# A minibinder against a rod shape-determining protein from Chloroflexota

Target, a rod shape-determining protein: MFGKQIGIDLGTVNVIVCVRGKGVVLNEPSVVAYSISDESILAVGSEARAMLGRTPETIEVARPMRDGVIADFRITERMLQYFIRKLCSRLERRPEVMISVPVGVTSVESRAVRDAALQAGARIAYLVPEPLAAALGANHCCIGK

Starting binder, 68 residues: SKEEVRAMVIFAYMMFEGRFEEYVKNKGSKEAVRKLIEKLRKLLEKEGINSEELKEMLDEMEKRVDSQ

The site comprised several target strands, their adjoining loops and a short helical stretch. All structures here were modeled, so every effect on binding is a prediction rather than a measurement.

Binder helix 1 lay across the strands, with Ile10, Phe11, Met14 and Met15 against a surface that included the target's Gly7, Cys18, Met98 and Val128. Binder helix 2 met the target's Leu132 and Ala135. Salt bridges joined binder Arg6, Arg19 and Glu53 to target Glu96, Asp9 and Arg20, respectively. Each step mutated the best design so far.

## Helix 2 and the edges of the site

Introduced into the starting binder, p.Val33Glu was a predicted setback for binding. Neither side chain touched the target steadily, yet the binder lost its Arg19 salt bridge and the packing of Tyr23 and Ala32. The new charge may have disturbed how helix 2 sat against the rest of the binder.

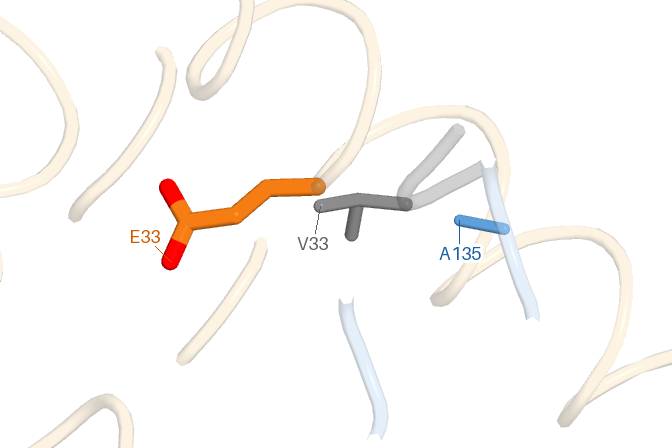
Binder p.Val33Glu with target Ala135, showing the old side chain in gray, the new one in orange and the target in blue. The close-ups each come from a single predicted structure, whose polar contacts are dashed; the text goes by what most predictions agree on, which may be fewer bonds.

In simulations of the complex, the variant with p.Ala32Glu and p.Glu53Ala was predicted to bind less favorably than the starting design. Glu32 gave up alanine's packing on target Ala135, and Ala53, in helix 3, could not bridge to target Arg20. The binder's Arg19 salt bridge also broke. New packing elsewhere apparently did not compensate, though either mutation could have been responsible.

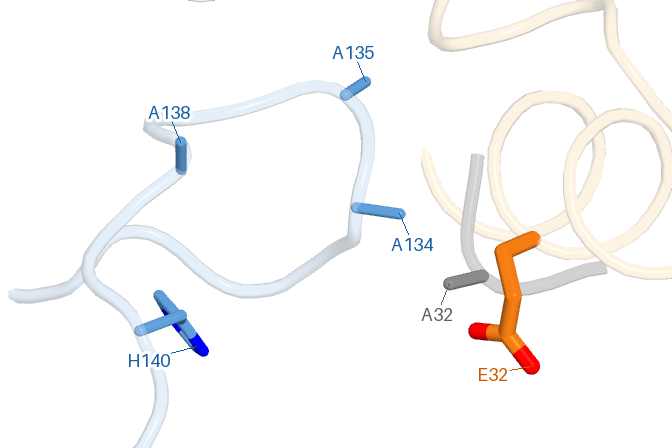
Binder p.Ala32Glu with target Ala134, Ala135, Ala138 and His140.

The binder bearing p.Lys35Tyr was predicted to stick about as well as the starting design. Lys35 had made no lasting contact, and the tyrosine only grazed target Cys142, while binder Ala32 and Leu36 lost their packing. The mutation was not kept.

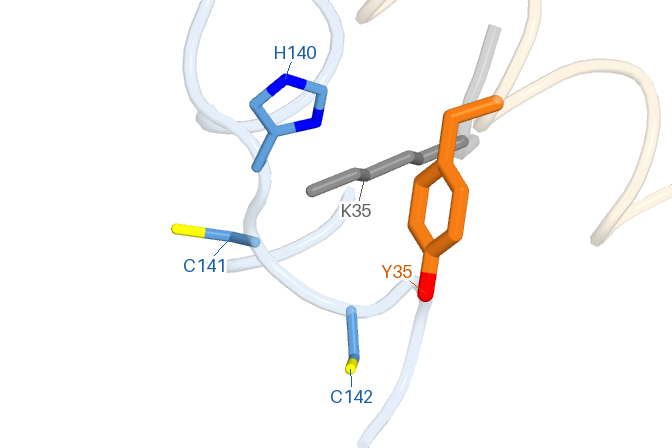
Binder p.Lys35Tyr with target His140, Cys141 and Cys142.

The p.Leu36Val variant was essentially no different in computed binding. The shorter hydrophobic side chain still reached target Leu132, which may explain the tolerance, although binder Ile10 lost touch with target Gln5. Leucine stayed.

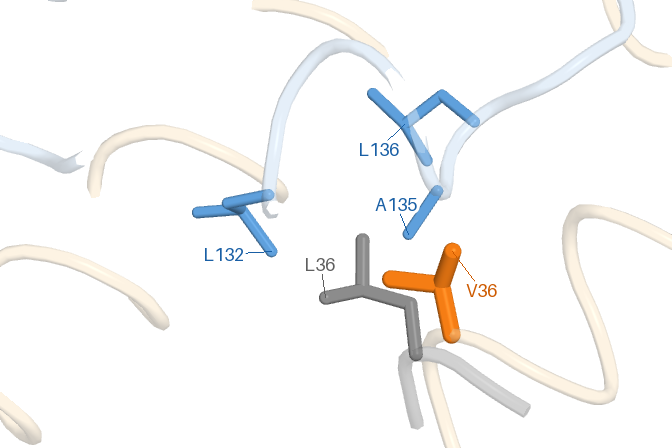
Binder p.Leu36Val with target Leu132, Ala135 and Leu136.

## The start of helix 1 and positions in neighboring helices

Together, p.Ala7Ile and p.Glu53Asp were a large setback for predicted binding. Asp53 preserved the salt bridge to target Arg20. Ile7 added target Met98 to alanine's contact with Tyr126, but the binder shifted, and its Met8, Ile10 and Ala32 lost contacts. Extra bulk at position 7 plausibly displaced the helix, though the shorter acid may have contributed.

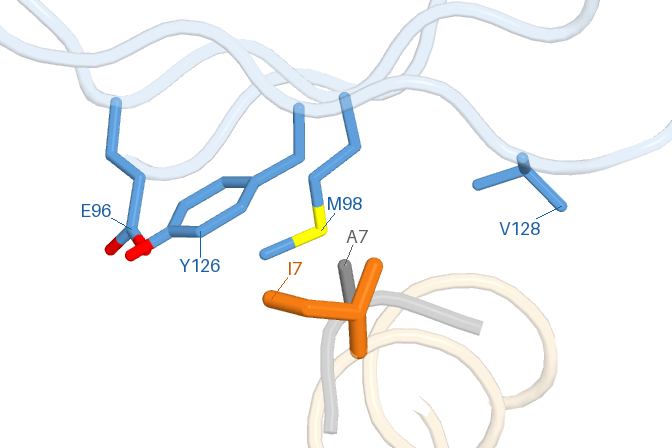
Binder p.Ala7Ile with target Glu96, Met98, Tyr126 and Val128.

With p.Arg6Leu and p.Glu22Leu, the binder was computed to bind far less favorably than the starting design. Leu6 traded a salt bridge with target Glu96 for packing on Tyr126, and position 22 lost its faint contact with target Leu136. The binder's Glu3 hydrogen bond to target Tyr126 and its Arg19 salt bridge also disappeared. Losing these polar links probably mattered, but the two mutations were not separated.

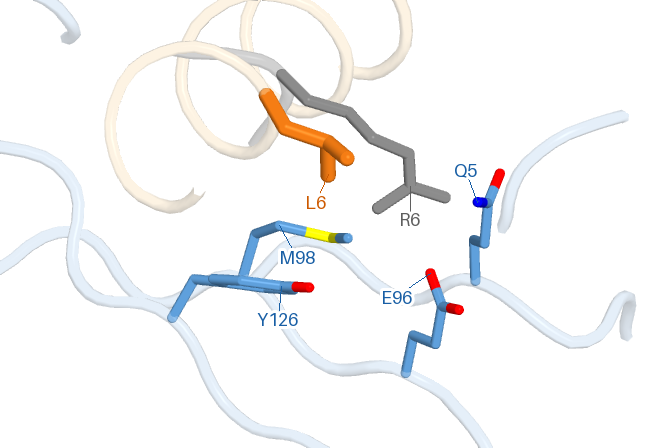
Binder p.Arg6Leu with target Gln5, Glu96, Met98 and Tyr126.

With p.Leu43Phe, the binder was expected to hold the target about as well as before. Neither residue at this helix 2 position made steady contact with it. Binder Leu36 gained packing on target Pro131 without evident benefit, and the mutation was dropped.

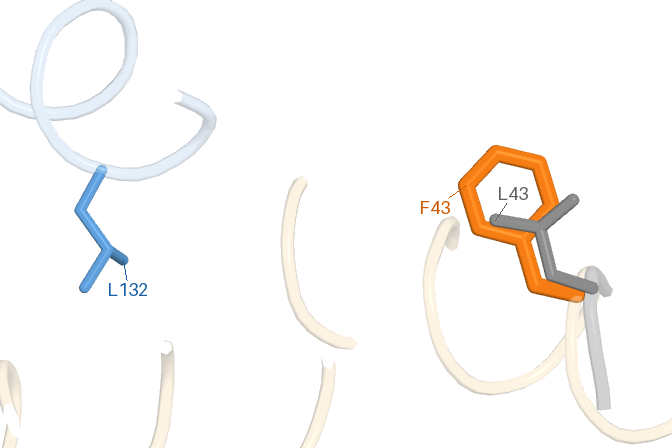
Binder p.Leu43Phe with target Leu132.

The variant combining p.Ala7Leu and p.Glu22Tyr was a far weaker predicted binder. Ala7 had rested on target Tyr126 and Glu22 had brushed target Leu136, but the new complex could not be placed reliably enough to read contacts. Crowding at position 7 would fit both this result and the isoleucine one, although each involved a second mutation.

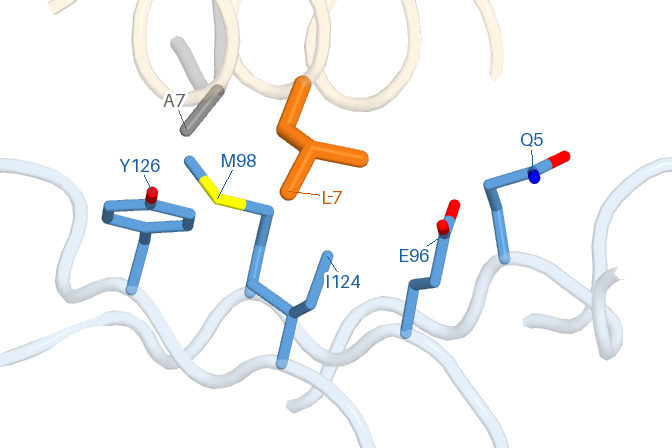
Binder p.Ala7Leu with target Gln5, Glu96, Met98, Ile124 and Tyr126.

## Contacts around target Pro129 and Arg20

Introduced together, p.Met8Gln and p.Met57Leu improved predicted binding. Gln8 kept methionine's contact with target Pro129 and added Val128. In helix 3, Leu57 packed against target Arg20, which Met57 had scarcely reached. Either closer fit could have outweighed the loss of binder Ala32's contact. This became the best design so far, and both mutations were carried forward.

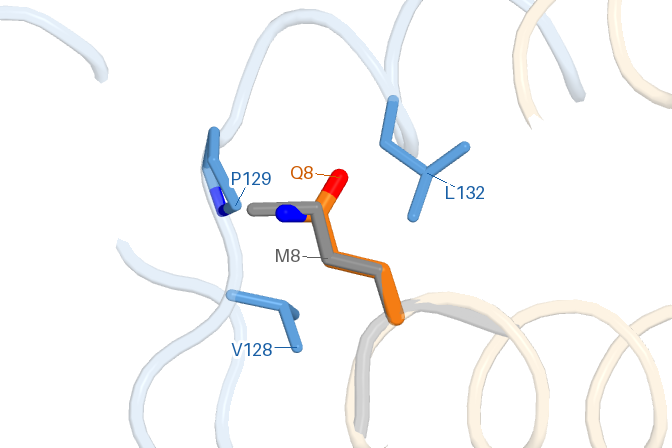
Binder p.Met8Gln with target Val128, Pro129 and Leu132.

In simulations, the p.Gln8Val variant was predicted to bind less favorably than that new design. Valine retained target Val128 but lost Pro129, which both methionine and glutamine had touched. Reach therefore seemed more useful here than hydrophobicity alone, and Gln8 stayed.

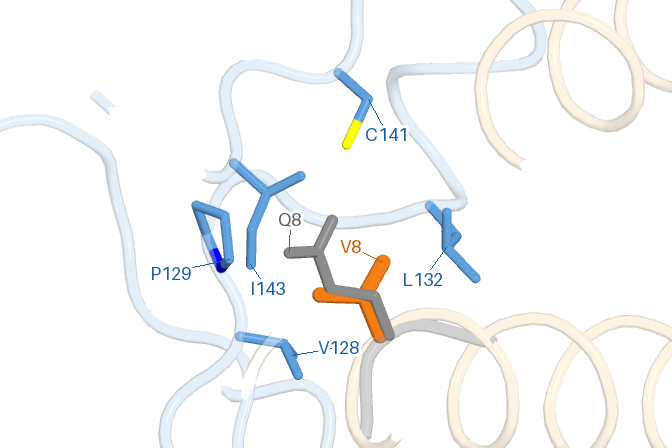
Binder p.Gln8Val with target Val128, Pro129, Leu132, Cys141 and Ile143.

## Helix 1 across the target strands

The binder bearing p.Arg19Met was predicted to stick less well than the best design so far. In that design, Arg19 packed on target Ile16 and Val24. Methionine kept Ile16 but exchanged Val24 for His140, and binder Met14 lost target Gly7. Arginine's charge may have suited the neighborhood of target Asp9, even without a steady salt bridge.

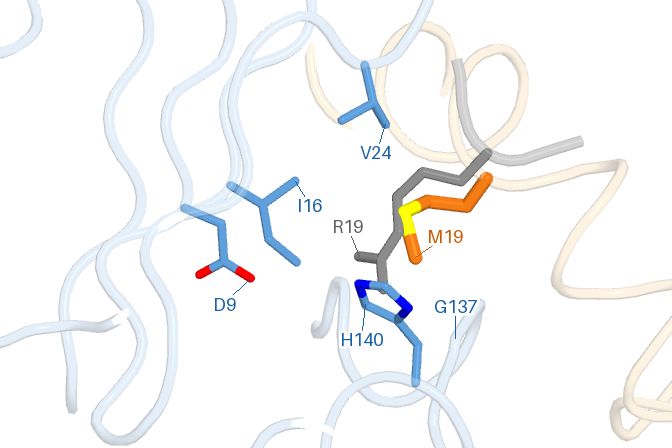
Binder p.Arg19Met with target Asp9, Ile16, Val24, Gly137 and His140.

The variant with p.Ile10Trp and p.Leu36Met was predicted to be a much weaker binder. Trp10 added target Arg20 to isoleucine's contacts with Gln5 and Met98, while Met36 kept target Leu132 and swapped Leu136 for Pro131. The binder lost its Arg6 salt bridge and Phe11's contact with target Asp9. The large indole may have unseated helix 1, but Met36 could share the blame.

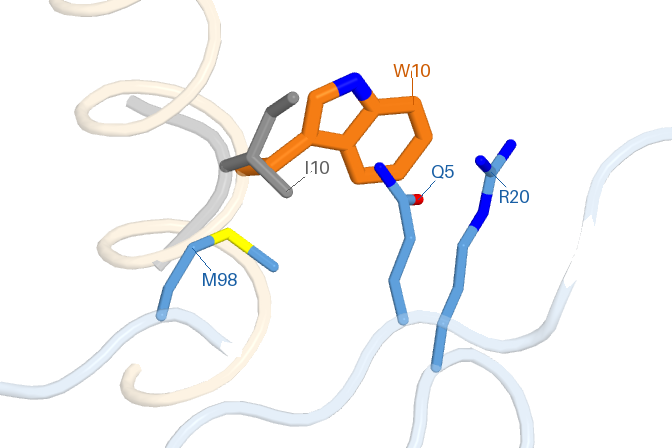
Binder p.Ile10Trp with target Gln5, Arg20 and Met98.

Introduced alone, p.Met14Ile was an improvement for predicted binding. Isoleucine kept target Gln5, Ile6 and Arg20 and exchanged Gly7 for Cys18, while binder Phe11 let go of target Ile8 and Asp9. A compact, less flexible side chain perhaps fitted this surface better, since the contacts had not broadened. Ile14 joined Gln8 and Leu57 in the best design so far.

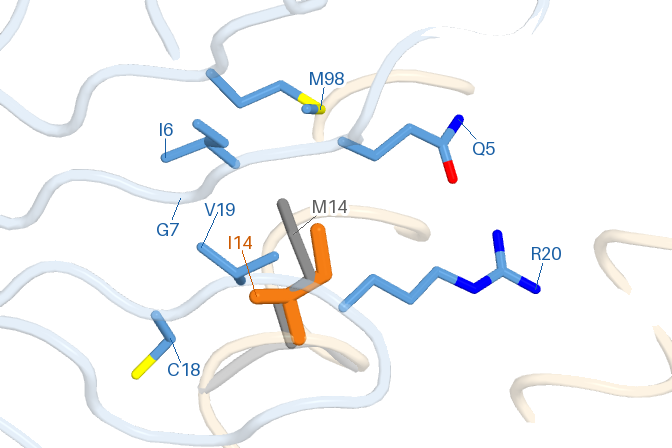
Binder p.Met14Ile with target Gln5, Ile6, Gly7, Cys18, Val19, Arg20 and Met98.

The p.Met15Trp variant was computed to bind less favorably than the Ile14 design. Methionine had covered target Gly7 and Cys18, and tryptophan also reached Ile8, Asp9, Ile16 and Pro131. Other contacts appeared too, but binder Arg19 lost target Ile16. The ring may have crowded out the arginine or shielded target Asp9 from water, so wider contact need not mean a better fit.

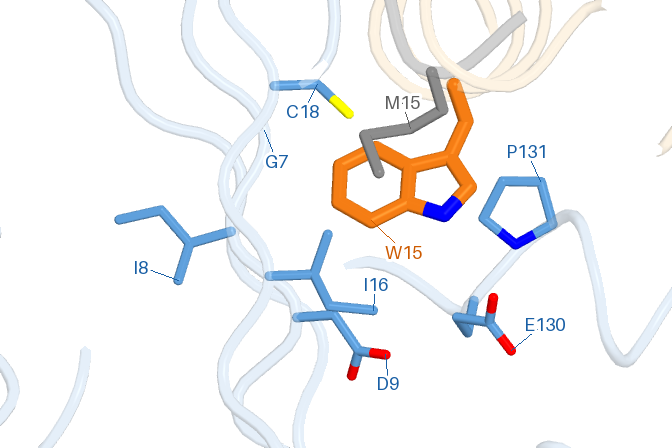
Binder p.Met15Trp with target Gly7, Ile8, Asp9, Ile16, Cys18, Glu130 and Pro131.

The binder carrying p.Tyr13Trp was expected to stick about as well as the best design so far. Tryptophan lay against target Arg20, which tyrosine had only skimmed. Aromatic rings can pair well with arginine, but this contact brought no clear gain, and Tyr13 stayed.

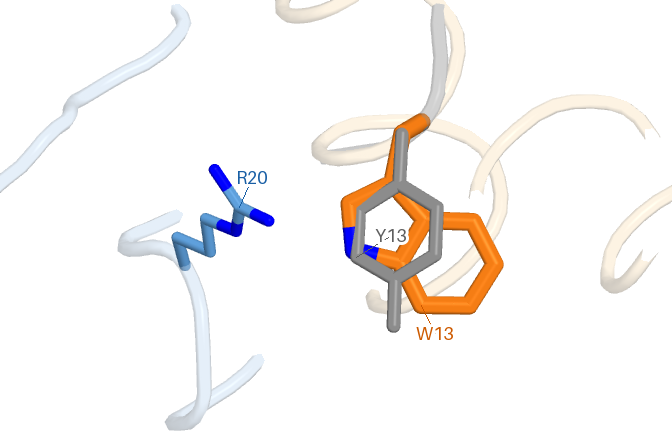
Binder p.Tyr13Trp with target Arg20.

The p.Arg19Pro variant was a far weaker predicted binder. Proline left target Ile16 for Val24 and Ile143, and binder Tyr23 picked up target Cys142. Like methionine, proline removed the charge, but it also lacks a backbone hydrogen-bond donor and may have distorted helix 1.

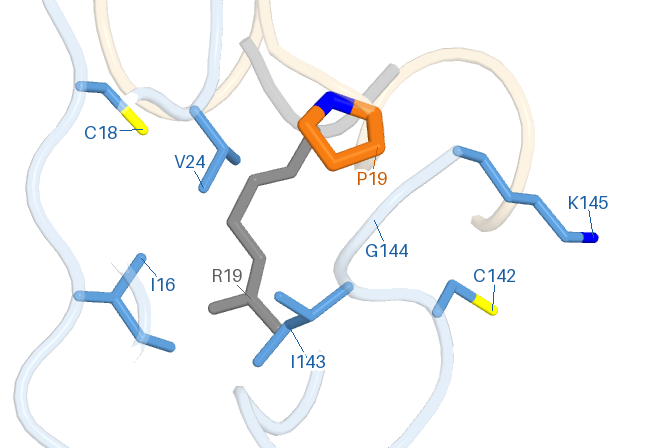
Binder p.Arg19Pro with target Ile16, Cys18, Val24, Cys142, Ile143, Gly144 and Lys145.

## The resulting complex

The best design overall carried p.Met8Gln, p.Met14Ile and p.Met57Leu. It was predicted to bind better than the starting design, with a confidently modeled interface.

Final binder: SKEEVRAQVIFAYIMFEGRFEEYVKNKGSKEAVRKLIEKLRKLLEKEGINSEELKELLDEMEKRVDSQ

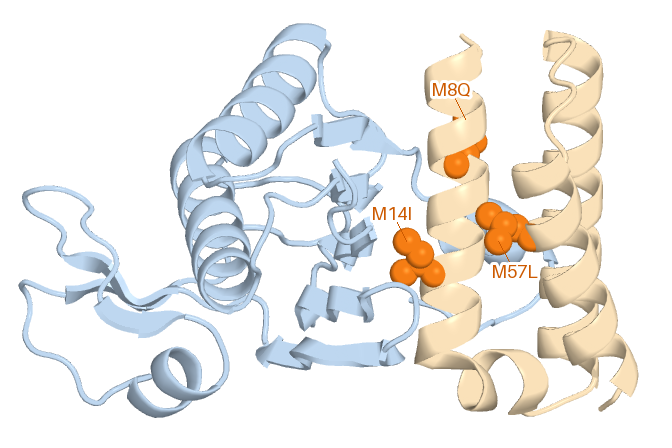
The whole final complex, with the target in pale blue, the binder in pale orange and side chains that differ from the start as orange spheres.

## What the target wants from a binder

The predictions favored a closely fitted hydrophobic face on helix 1. Binder Phe11, never mutated, spanned target Gly7, Met98, Ser100, Val128 and Pro131. Around it, the favored design had isoleucines at 10 and 14, a flexible methionine at 15 and a small alanine at 7. Position 8 suited a side chain long enough to reach target Pro129, and position 19 favored arginine against target Ile16. Binder Tyr23 and Leu36 covered target Leu132, with valine tolerated at 36. Leu57 was favored only alongside Gln8 and made no steady contact in the final model.

Polar links framed this face: binder Glu3 to target Tyr126, binder Arg6 to target Glu96, binder Glu17 to the backbone of target Gly21, and binder Glu53 to target Arg20. The models favored designs that kept them, though none was tested alone.

The predictions argued against glutamate at binder position 33, valine at 8, tryptophan at 15, and methionine or especially proline at 19. Added bulk at 7 or 10 also looked risky, on the evidence of paired mutations. Larger aromatic side chains at 13, 35 and 43 offered no clear predicted benefit.